Changing a minibinder for a GFA family protein

The target is a GFA family protein from Pseudoroseicyclus tamaricis.

Target sequence: MGEAPALEGRCICGGAGWWLAERPQDATTCNCTFCRRFGVMMAYAEDGPGGTITGETRLYLWGPRAIALHLCPTCGSYLGWTEVARGGPRRFAANLRLALDPDSVADIPVQPFEGLVSFEDLPKRGQCLADLWA

Starting binder: HKLTRKEKLRIFQAALRRAIENGEIDPEYAPFPNITEDQFAFLYMGGSYYSEMMREVLRRALQ

Here is the predicted structure of the unmutated complex.
């Protein structure tokens, strides 16, 4: 990367983080069991060109070993996930709750997903991330 | 009447098995039909290349 990233995130203790090359158009939220428990606000990008997770993280391989969840081993913050490599381009996800500057992500639109009952993308309702801080 | 996530998982499982048998999808995806509903929800919802495959399989099966 030759230029400053559009967004950066850091865990509570500072030992792990992420960066995104471009500001995301929206952020995914969801009420499924995992997302409710971790407070997920996800943005996605190509791992490498679009950003990545940085620092030391503990990996949890989940599902059919398709993605690795990254947790800070010191403070327990959830950074996001990386796809398990299959010999080609892969994606990663950044948990936008960890943005260094909360104002940098505050007005990103929310794209909700209903993950408990109907299992579907919900229409955007005019909320942004700042509406969900409290 | 909207399909529940359990119903969508069942439809996805059947469609994926057929696609693997037909050579349309790589057999390395054979473990995916055995995931839990919570795993299905998170993987399907996300923006991974796996999510793209899962969404396309289900989309075609529902048409």
């Amino acid at each position: 990367m030759g230029e400053a990233p559009a967004l950066e995130g850091r865990c509570i203790c500072g030992g792990a983080g992420w960066w995104l090359a471009e500001r995301p158009q929206d952020a995914t939220t969801c009420n499924c069991t995992f997302c409710r428990r971790f407070g997920v606000m996800m943005a996605y990008a190509e791992d490498g060109p679009g950003g990545t997770i940085t620092g030391e993280t503990r990996l949890y391989l989940w599902g059919p070993r398709a993605i690795a969840l990254h947790l800070c081993p010191t403070c327990g913050s959830y950074l996001g996930w990386t796809e398990v490599a299959r010999g080609g381009p892969r994606r990663f996800a950044a948990n936008l709750r960890l943005a260094l500057d909360p104002d940098s992500v505050a007005d990103i639109p929310v794209q909700p997903f209903e993950g408990l009952v109907s299992f579907e993308d919900l229409p955007k309702r005019g909320q942004c991330l700042a509406d969900l801080w409290a | 009447h909207k399909l529940t996530r359990k119903e969508k998982l069942r439809i996805f499982q059947a469609a994926l098995r057929r696609a693997i048998e037909n050579g349309e999808i790589d057999p390395e995806y054979a473990p995916f039909p055995n995931i839990t509903e919570d795993q299905f929800a998170f993987l399907y919802m996300g923006g991974s290349y796996y999510s793209e495959m899962m969404r396309e399989v289900l989309r075609r099966a529902l048409q």

All structures and binding effects described here are computed, not measured.

What does Arg5Tyr + Gly47Phe do to the starting binder? Its Arg5, in helix 1, hydrogen-bonds to the target's backbone at Gly115, Leu116 and Val117 and rests against Leu116 and Phe119. Its loop residue Gly47 grazes the target's Tyr44, Trp81 and Arg91. Predicted affinity decreases sharply, and no reliable complex emerges. Lost hydrogen bonds or a crowded loop could be responsible.

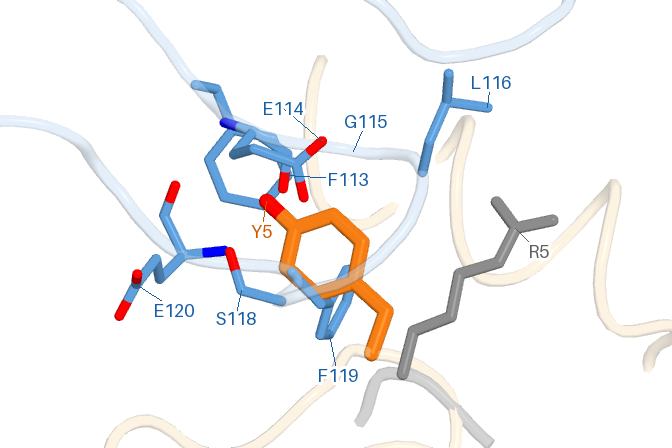
Arg5Tyr laid onto the earlier pose near the target's Gly115, Leu116 and Phe119, with the old side chain gray, the new one orange and target residues blue. Only one of the repeated predictions is pictured each time, with dashes for its possible hydrogen bonds; only those that persist from model to model count as bonds in the text.

How does Asp38Gly + Gly47Lys fare? The binder's Asp38, in helix 3, hydrogen-bonds to the target's Thr33, while Gly47 makes only glancing contact. The pair is strongly disfavored by the calculation, and its placement is uncertain. Glycine may loosen the helix, or lysine may be repelled by the target's Arg91.

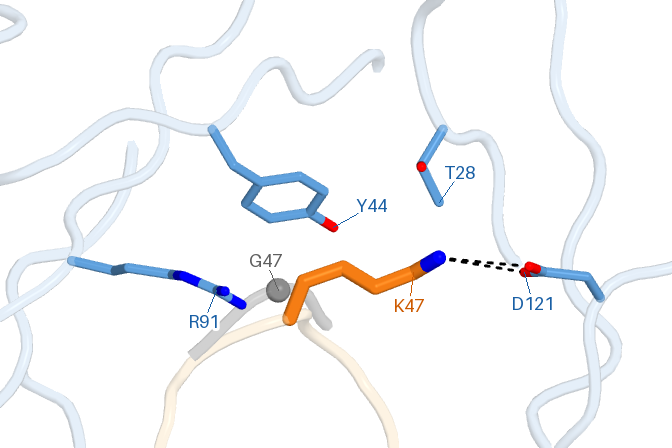
Gly47Lys with the target's Tyr44, Arg91 and Asp121.

What about Gly47His alone, at that same lightly touching loop position? It ranks about the same, so the starting binder remains the working design. The histidine lies against the target's Tyr44, and its backbone hydrogen-bonds to Arg91. Having a side chain here therefore seems insufficient to explain the earlier losses.

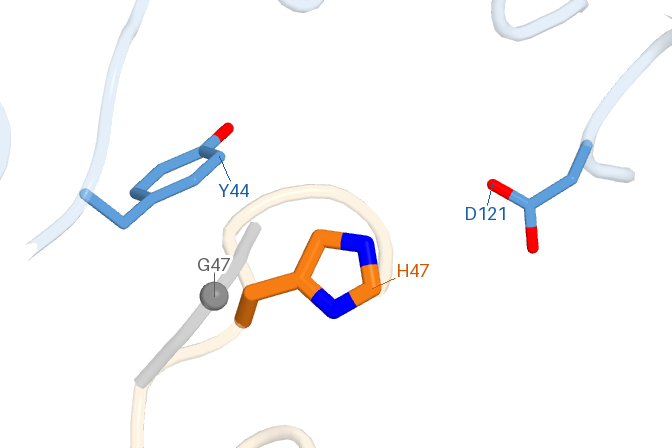
Gly47His with the target's Tyr44 and Asp121.

What follows from Tyr50Gln, in helix 4? The binder's tyrosine touches the target's Ala66, Glu83 and Arg86, with a backbone hydrogen bond to Glu83. Predicted affinity is essentially unchanged, and the change is not kept. Glutamine retains only the backbone bond, suggesting that the ring contributes little.

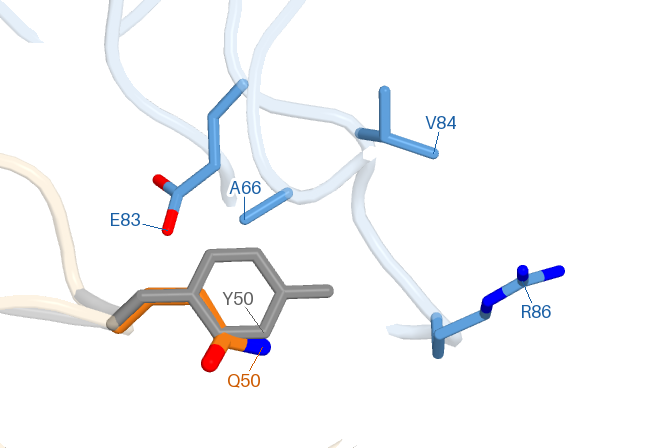
Tyr50Gln with the target's Ala66, Glu83 and Arg86.

How is Asp38Asn + Phe42Tyr received? In helix 3, the binder's Asp38 bonds to the target's Thr33, and Phe42 nestles among the target's Cys32, Phe34, Cys35, Trp62, Ile67 and Trp81. This is a far poorer predicted binder, with no dependable pose. A hydroxyl may be costly in that nonpolar pocket, though the lost charge at position 38 could also matter.

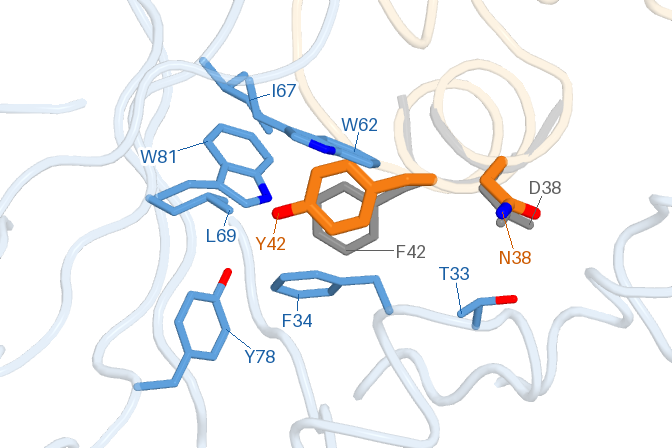
Asp38Asn + Phe42Tyr laid onto the earlier pose, with the target's Thr33, Phe34, Trp62 and Trp81.

What comes of Gln39Glu + Met45Gln + Tyr49Gly + Val57Ile? The binder's Gln39 meets the target's Trp62 and Gly63, and Met45 meets Thr28, Cys30 and Phe113. The binder's Tyr49 hydrogen-bonds to the target's Glu46 and Glu83 and lies along Pro89, Arg90 and Arg91, while Val57 has no lasting contact. The set ranks much worse and cannot be placed reliably. Removing the well-connected tyrosine is a plausible cause, but this step does not isolate it.

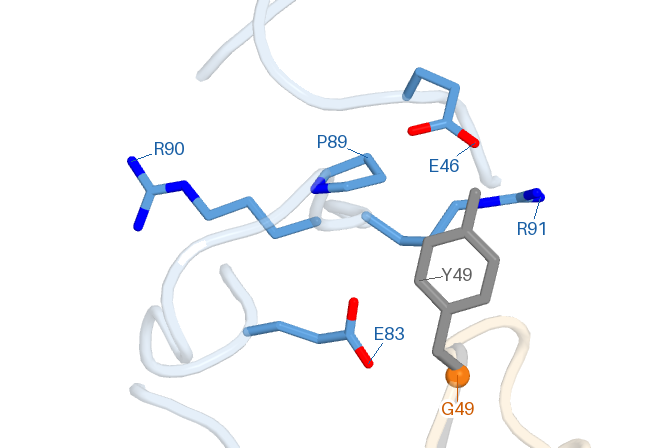
Tyr49Gly laid onto the earlier pose, with the target's Glu46, Glu83, Pro89 and Arg91.

Where does Leu43Tyr + Gly46Gln lead? The binder's Leu43, in helix 3, sits against the target's Pro64, Ala66 and Ile67, and its loop residue Gly46 brushes the target's Tyr44. Predicted affinity increases, and this becomes the working design. Tyr43 keeps the leucine's contacts and adds hydrogen bonds to the target's backbone at Trp62, Ala66 and Ile67. Gln46 touches and hydrogen-bonds to the target's Trp81, which the binder's Phe42 no longer reaches. Either new residue may help by satisfying polar groups at the interface.

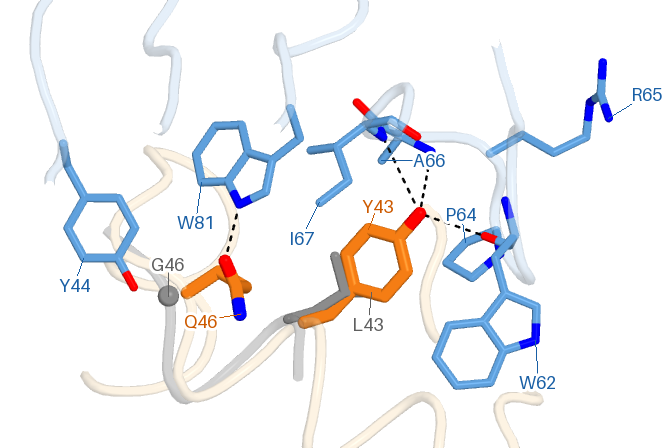
Leu43Tyr + Gly46Gln with the target's Trp62, Ala66, Ile67 and Trp81.

What does Tyr50Arg do, now that the binder's tyrosine leans on the target's Ala66 and Glu83? The calculation is indifferent, and Tyr50 stays. Arginine forms a salt bridge with the target's Glu83 and a hydrogen bond to the Val84 backbone. These may only repay the cost of taking charged groups out of water.

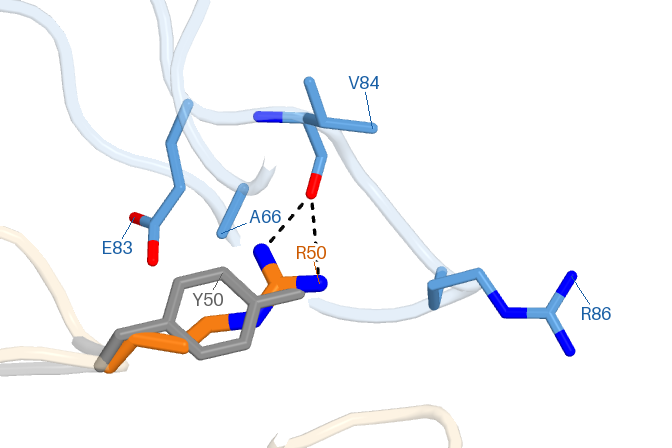
Tyr50Arg with the target's Ala66, Glu83 and Val84.

Does Glu52Asp matter? The binder's Glu52, in helix 4, forms a salt bridge with the target's Arg91. The change is computed to be favorable and joins the working design. Aspartate keeps the bridge, and the backbone of the binder's Ser48 gains a hydrogen bond to the same arginine. The shorter acid probably holds Arg91 in a better position.

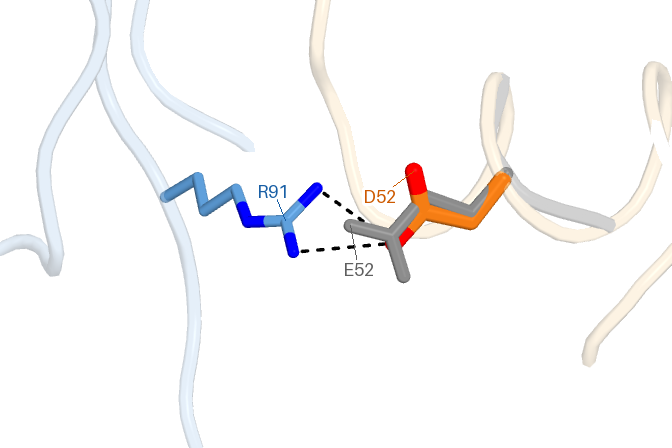
Glu52Asp with the target's Arg91.

What is the effect of Lys8Arg, in helix 1? The binder's lysine rests on the target's Phe119 and hydrogen-bonds to the backbone of Ser118 and Phe119. Predicted affinity decreases, so Lys8 remains. Arginine still touches Phe119 but loses the hydrogen bonds. The charge is the same, so its broad, flat tip probably fits these backbone oxygens less well.

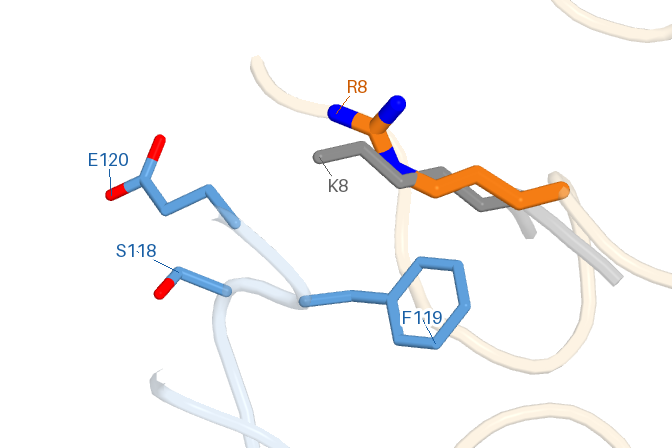
Lys8Arg with the target's Ser118, Phe119 and Glu120.

How does Arg5Lys + Pro33Leu + Ile35Met + Met45Ser compare? The binder's Arg5 bonds to the target's Gly115 and Val117 and touches Leu116 and Phe119. Its Pro33, in helix 2, has no regular partner, its loop residue Ile35 touches the target's Pro64, and its Met45 touches Cys30 and Phe113. The result is a better predicted binder, and the whole set is carried forward. The new residues keep these contacts, except for the Val117 bond. The binder's Ala41 now reaches the target's Gly115, and its Gly47 backbone bonds to the target's Tyr44. The smaller serine may let helix 3 settle closer, but no single change can be credited.

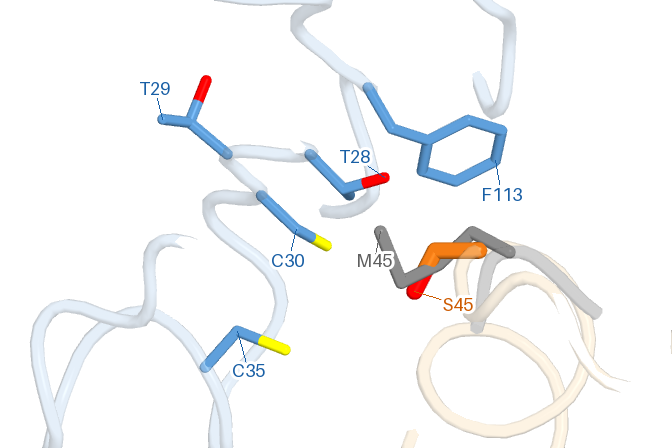
Met45Ser with the target's Thr28, Cys30 and Phe113.

What happens with Asp38Val + Ser48His + Asp52Glu + Leu58Tyr? The binder's Asp38 bonds to the target's Thr33 and touches Trp62. Its Ser48 lies against the target's Trp81 and Glu83, and both Ser48 and Asp52 engage Arg91. Its Leu58 skims the target's Phe119. The combination is computed to be strongly unfavorable and is dropped. Val38 loses the Thr33 bond, His48 reaches the target's Ile67 but loses the Arg91 bond, Glu52 keeps the salt bridge, and Tyr58 finds no stable partner. The lost bonds and the return to the longer acid may all contribute.

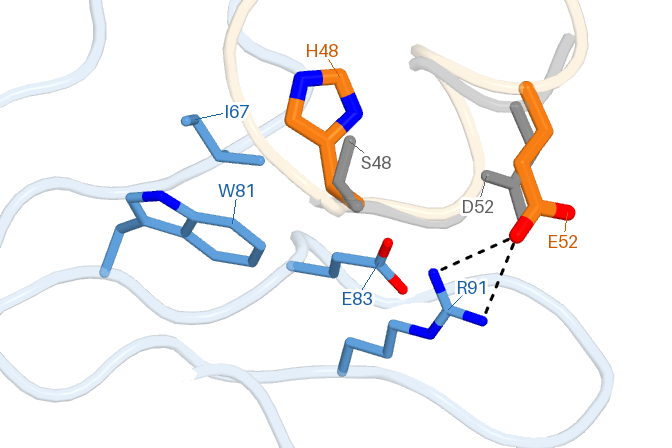
Ser48His + Asp52Glu with the target's Ile67, Trp81, Glu83 and Arg91.

Where does Lys5Arg + Tyr29Asp + Tyr43Phe + Arg60Lys stand? The binder's Lys5 bonds to the target's Gly115, its Tyr29 in helix 2 to Arg86, and its Tyr43 to the backbone at Trp62, Ala66 and Ile67. Its Arg60 makes no lasting contact. The variant ranks level with the working design, which stays. Arg5 regains the bond to the target's Val117, Asp29 forms a salt bridge with Arg86, and Phe43 keeps nonpolar contacts without the hydrogen bonds. Gains may offset losses, or the hydroxyl at position 43 may matter little.

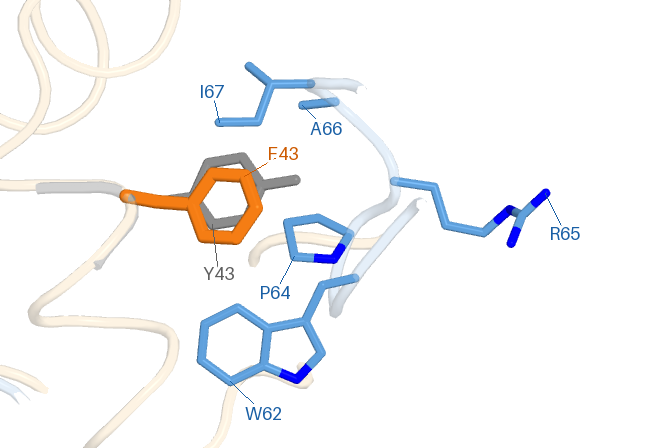
Tyr43Phe with the target's Trp62, Pro64, Ala66 and Ile67.

What does the calculation make of Tyr29Ile + Phe42Ile + Gln46His + Asp52Gln? The binder's Tyr29 and Asp52 hold the target's Arg86 and Arg91, respectively. Its Phe42 sits among the target's Phe34, Cys35, Trp62 and Leu69, and its Gln46 bonds to Trp81. Predicted affinity decreases steeply, leaving no trustworthy structure. Isoleucine may underfill the pocket and glutamine cannot form a salt bridge, but the causes cannot be separated.

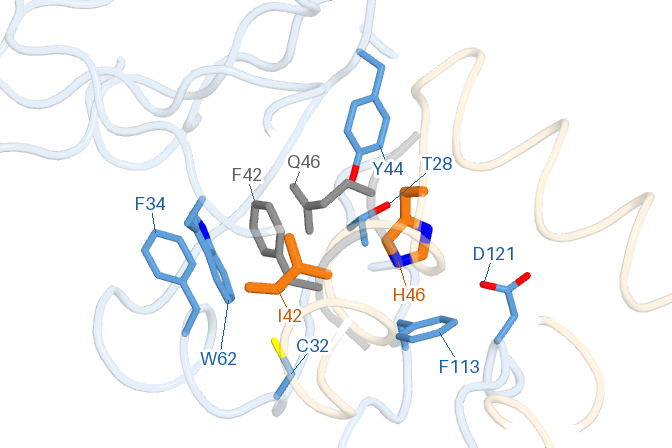
Phe42Ile + Gln46His with the target's Cys32, Phe34, Tyr44 and Trp62.

What about Leu58Pro, where the binder's leucine only skims the target's Phe119? It is disfavored by the calculation and not kept. Proline makes no consistent contact, and the binder's Lys5 and Ala41 both lose hold of the target's Gly115. Proline probably distorts helix 4, with effects that spread to the interface.

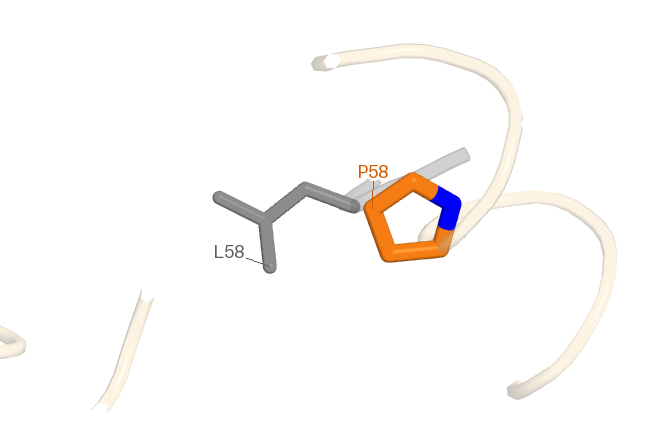
Leu58Pro with the old binder laid onto the new pose and no target residue close enough to draw.

How does Lys5Met + Tyr29Gln + Pro31Ala + Tyr50Asp turn out? The binder's Lys5 bonds to the target's Gly115, Tyr29 and Tyr50 both bond to its Arg86, and Pro31 touches its Pro64. The binder's Tyr50 also contacts the target's Ala66, Glu83 and Val84. The set ranks worse and is left behind. Met5 loses the Gly115 bond, Gln29 scarcely reaches Arg86, and Ala31 still touches Pro64. Asp50 gains a salt bridge to Arg86 but sits close to the target's Glu83. That repulsion and the lost bonds may share the blame.

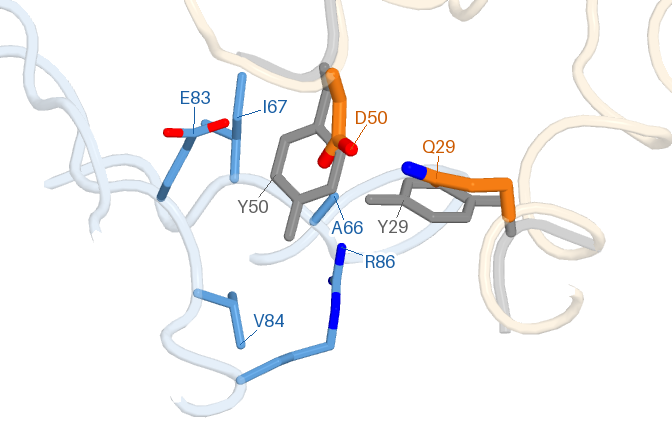
Tyr29Gln + Tyr50Asp with the target's Ala66, Glu83 and Arg86.

The best design overall carries Arg5Lys + Pro33Leu + Ile35Met + Leu43Tyr + Met45Ser + Gly46Gln + Glu52Asp. It is a far better predicted binder than the start, with a confidently modelled interface.

Final binder: HKLTKKEKLRIFQAALRRAIENGEIDPEYAPFLNMTEDQFAFYYSQGSYYSDMMREVLRRALQ

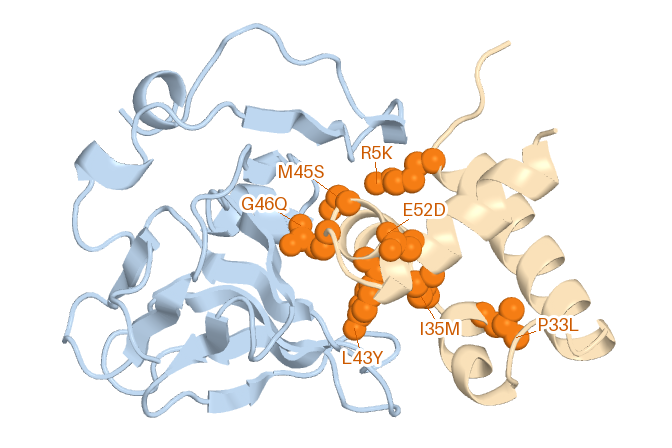
The final complex, with the target pale blue, the binder pale orange and side chains that differ from the start as orange spheres.

The predictions favor a binder centered on an aromatic helix 3. Its Phe42 sits by the target's Phe34 and Trp62, an aromatic residue at position 43 covers Pro64 and Ile67, and its Phe40 and Tyr44 meet Phe119. Just beyond, the binder's Gln46 bonds to the target's Trp81, and Tyr49 spans Glu46, Glu83 and Arg91. Around this core, the calculation prefers lysine to arginine at binder position 8 and aspartate to glutamate at position 52. Lysine or arginine at position 5 supplies a bond to the target's backbone.

Binder position 50 tolerates tyrosine, glutamine or arginine, and position 47 tolerates histidine. The predictions argue against proline at position 58 and, less certainly, an acid beside the target's Glu83. Every variant replacing the binder's Asp38, Phe42 or Tyr49 ranks far worse, so these are best retained, although none is tested alone.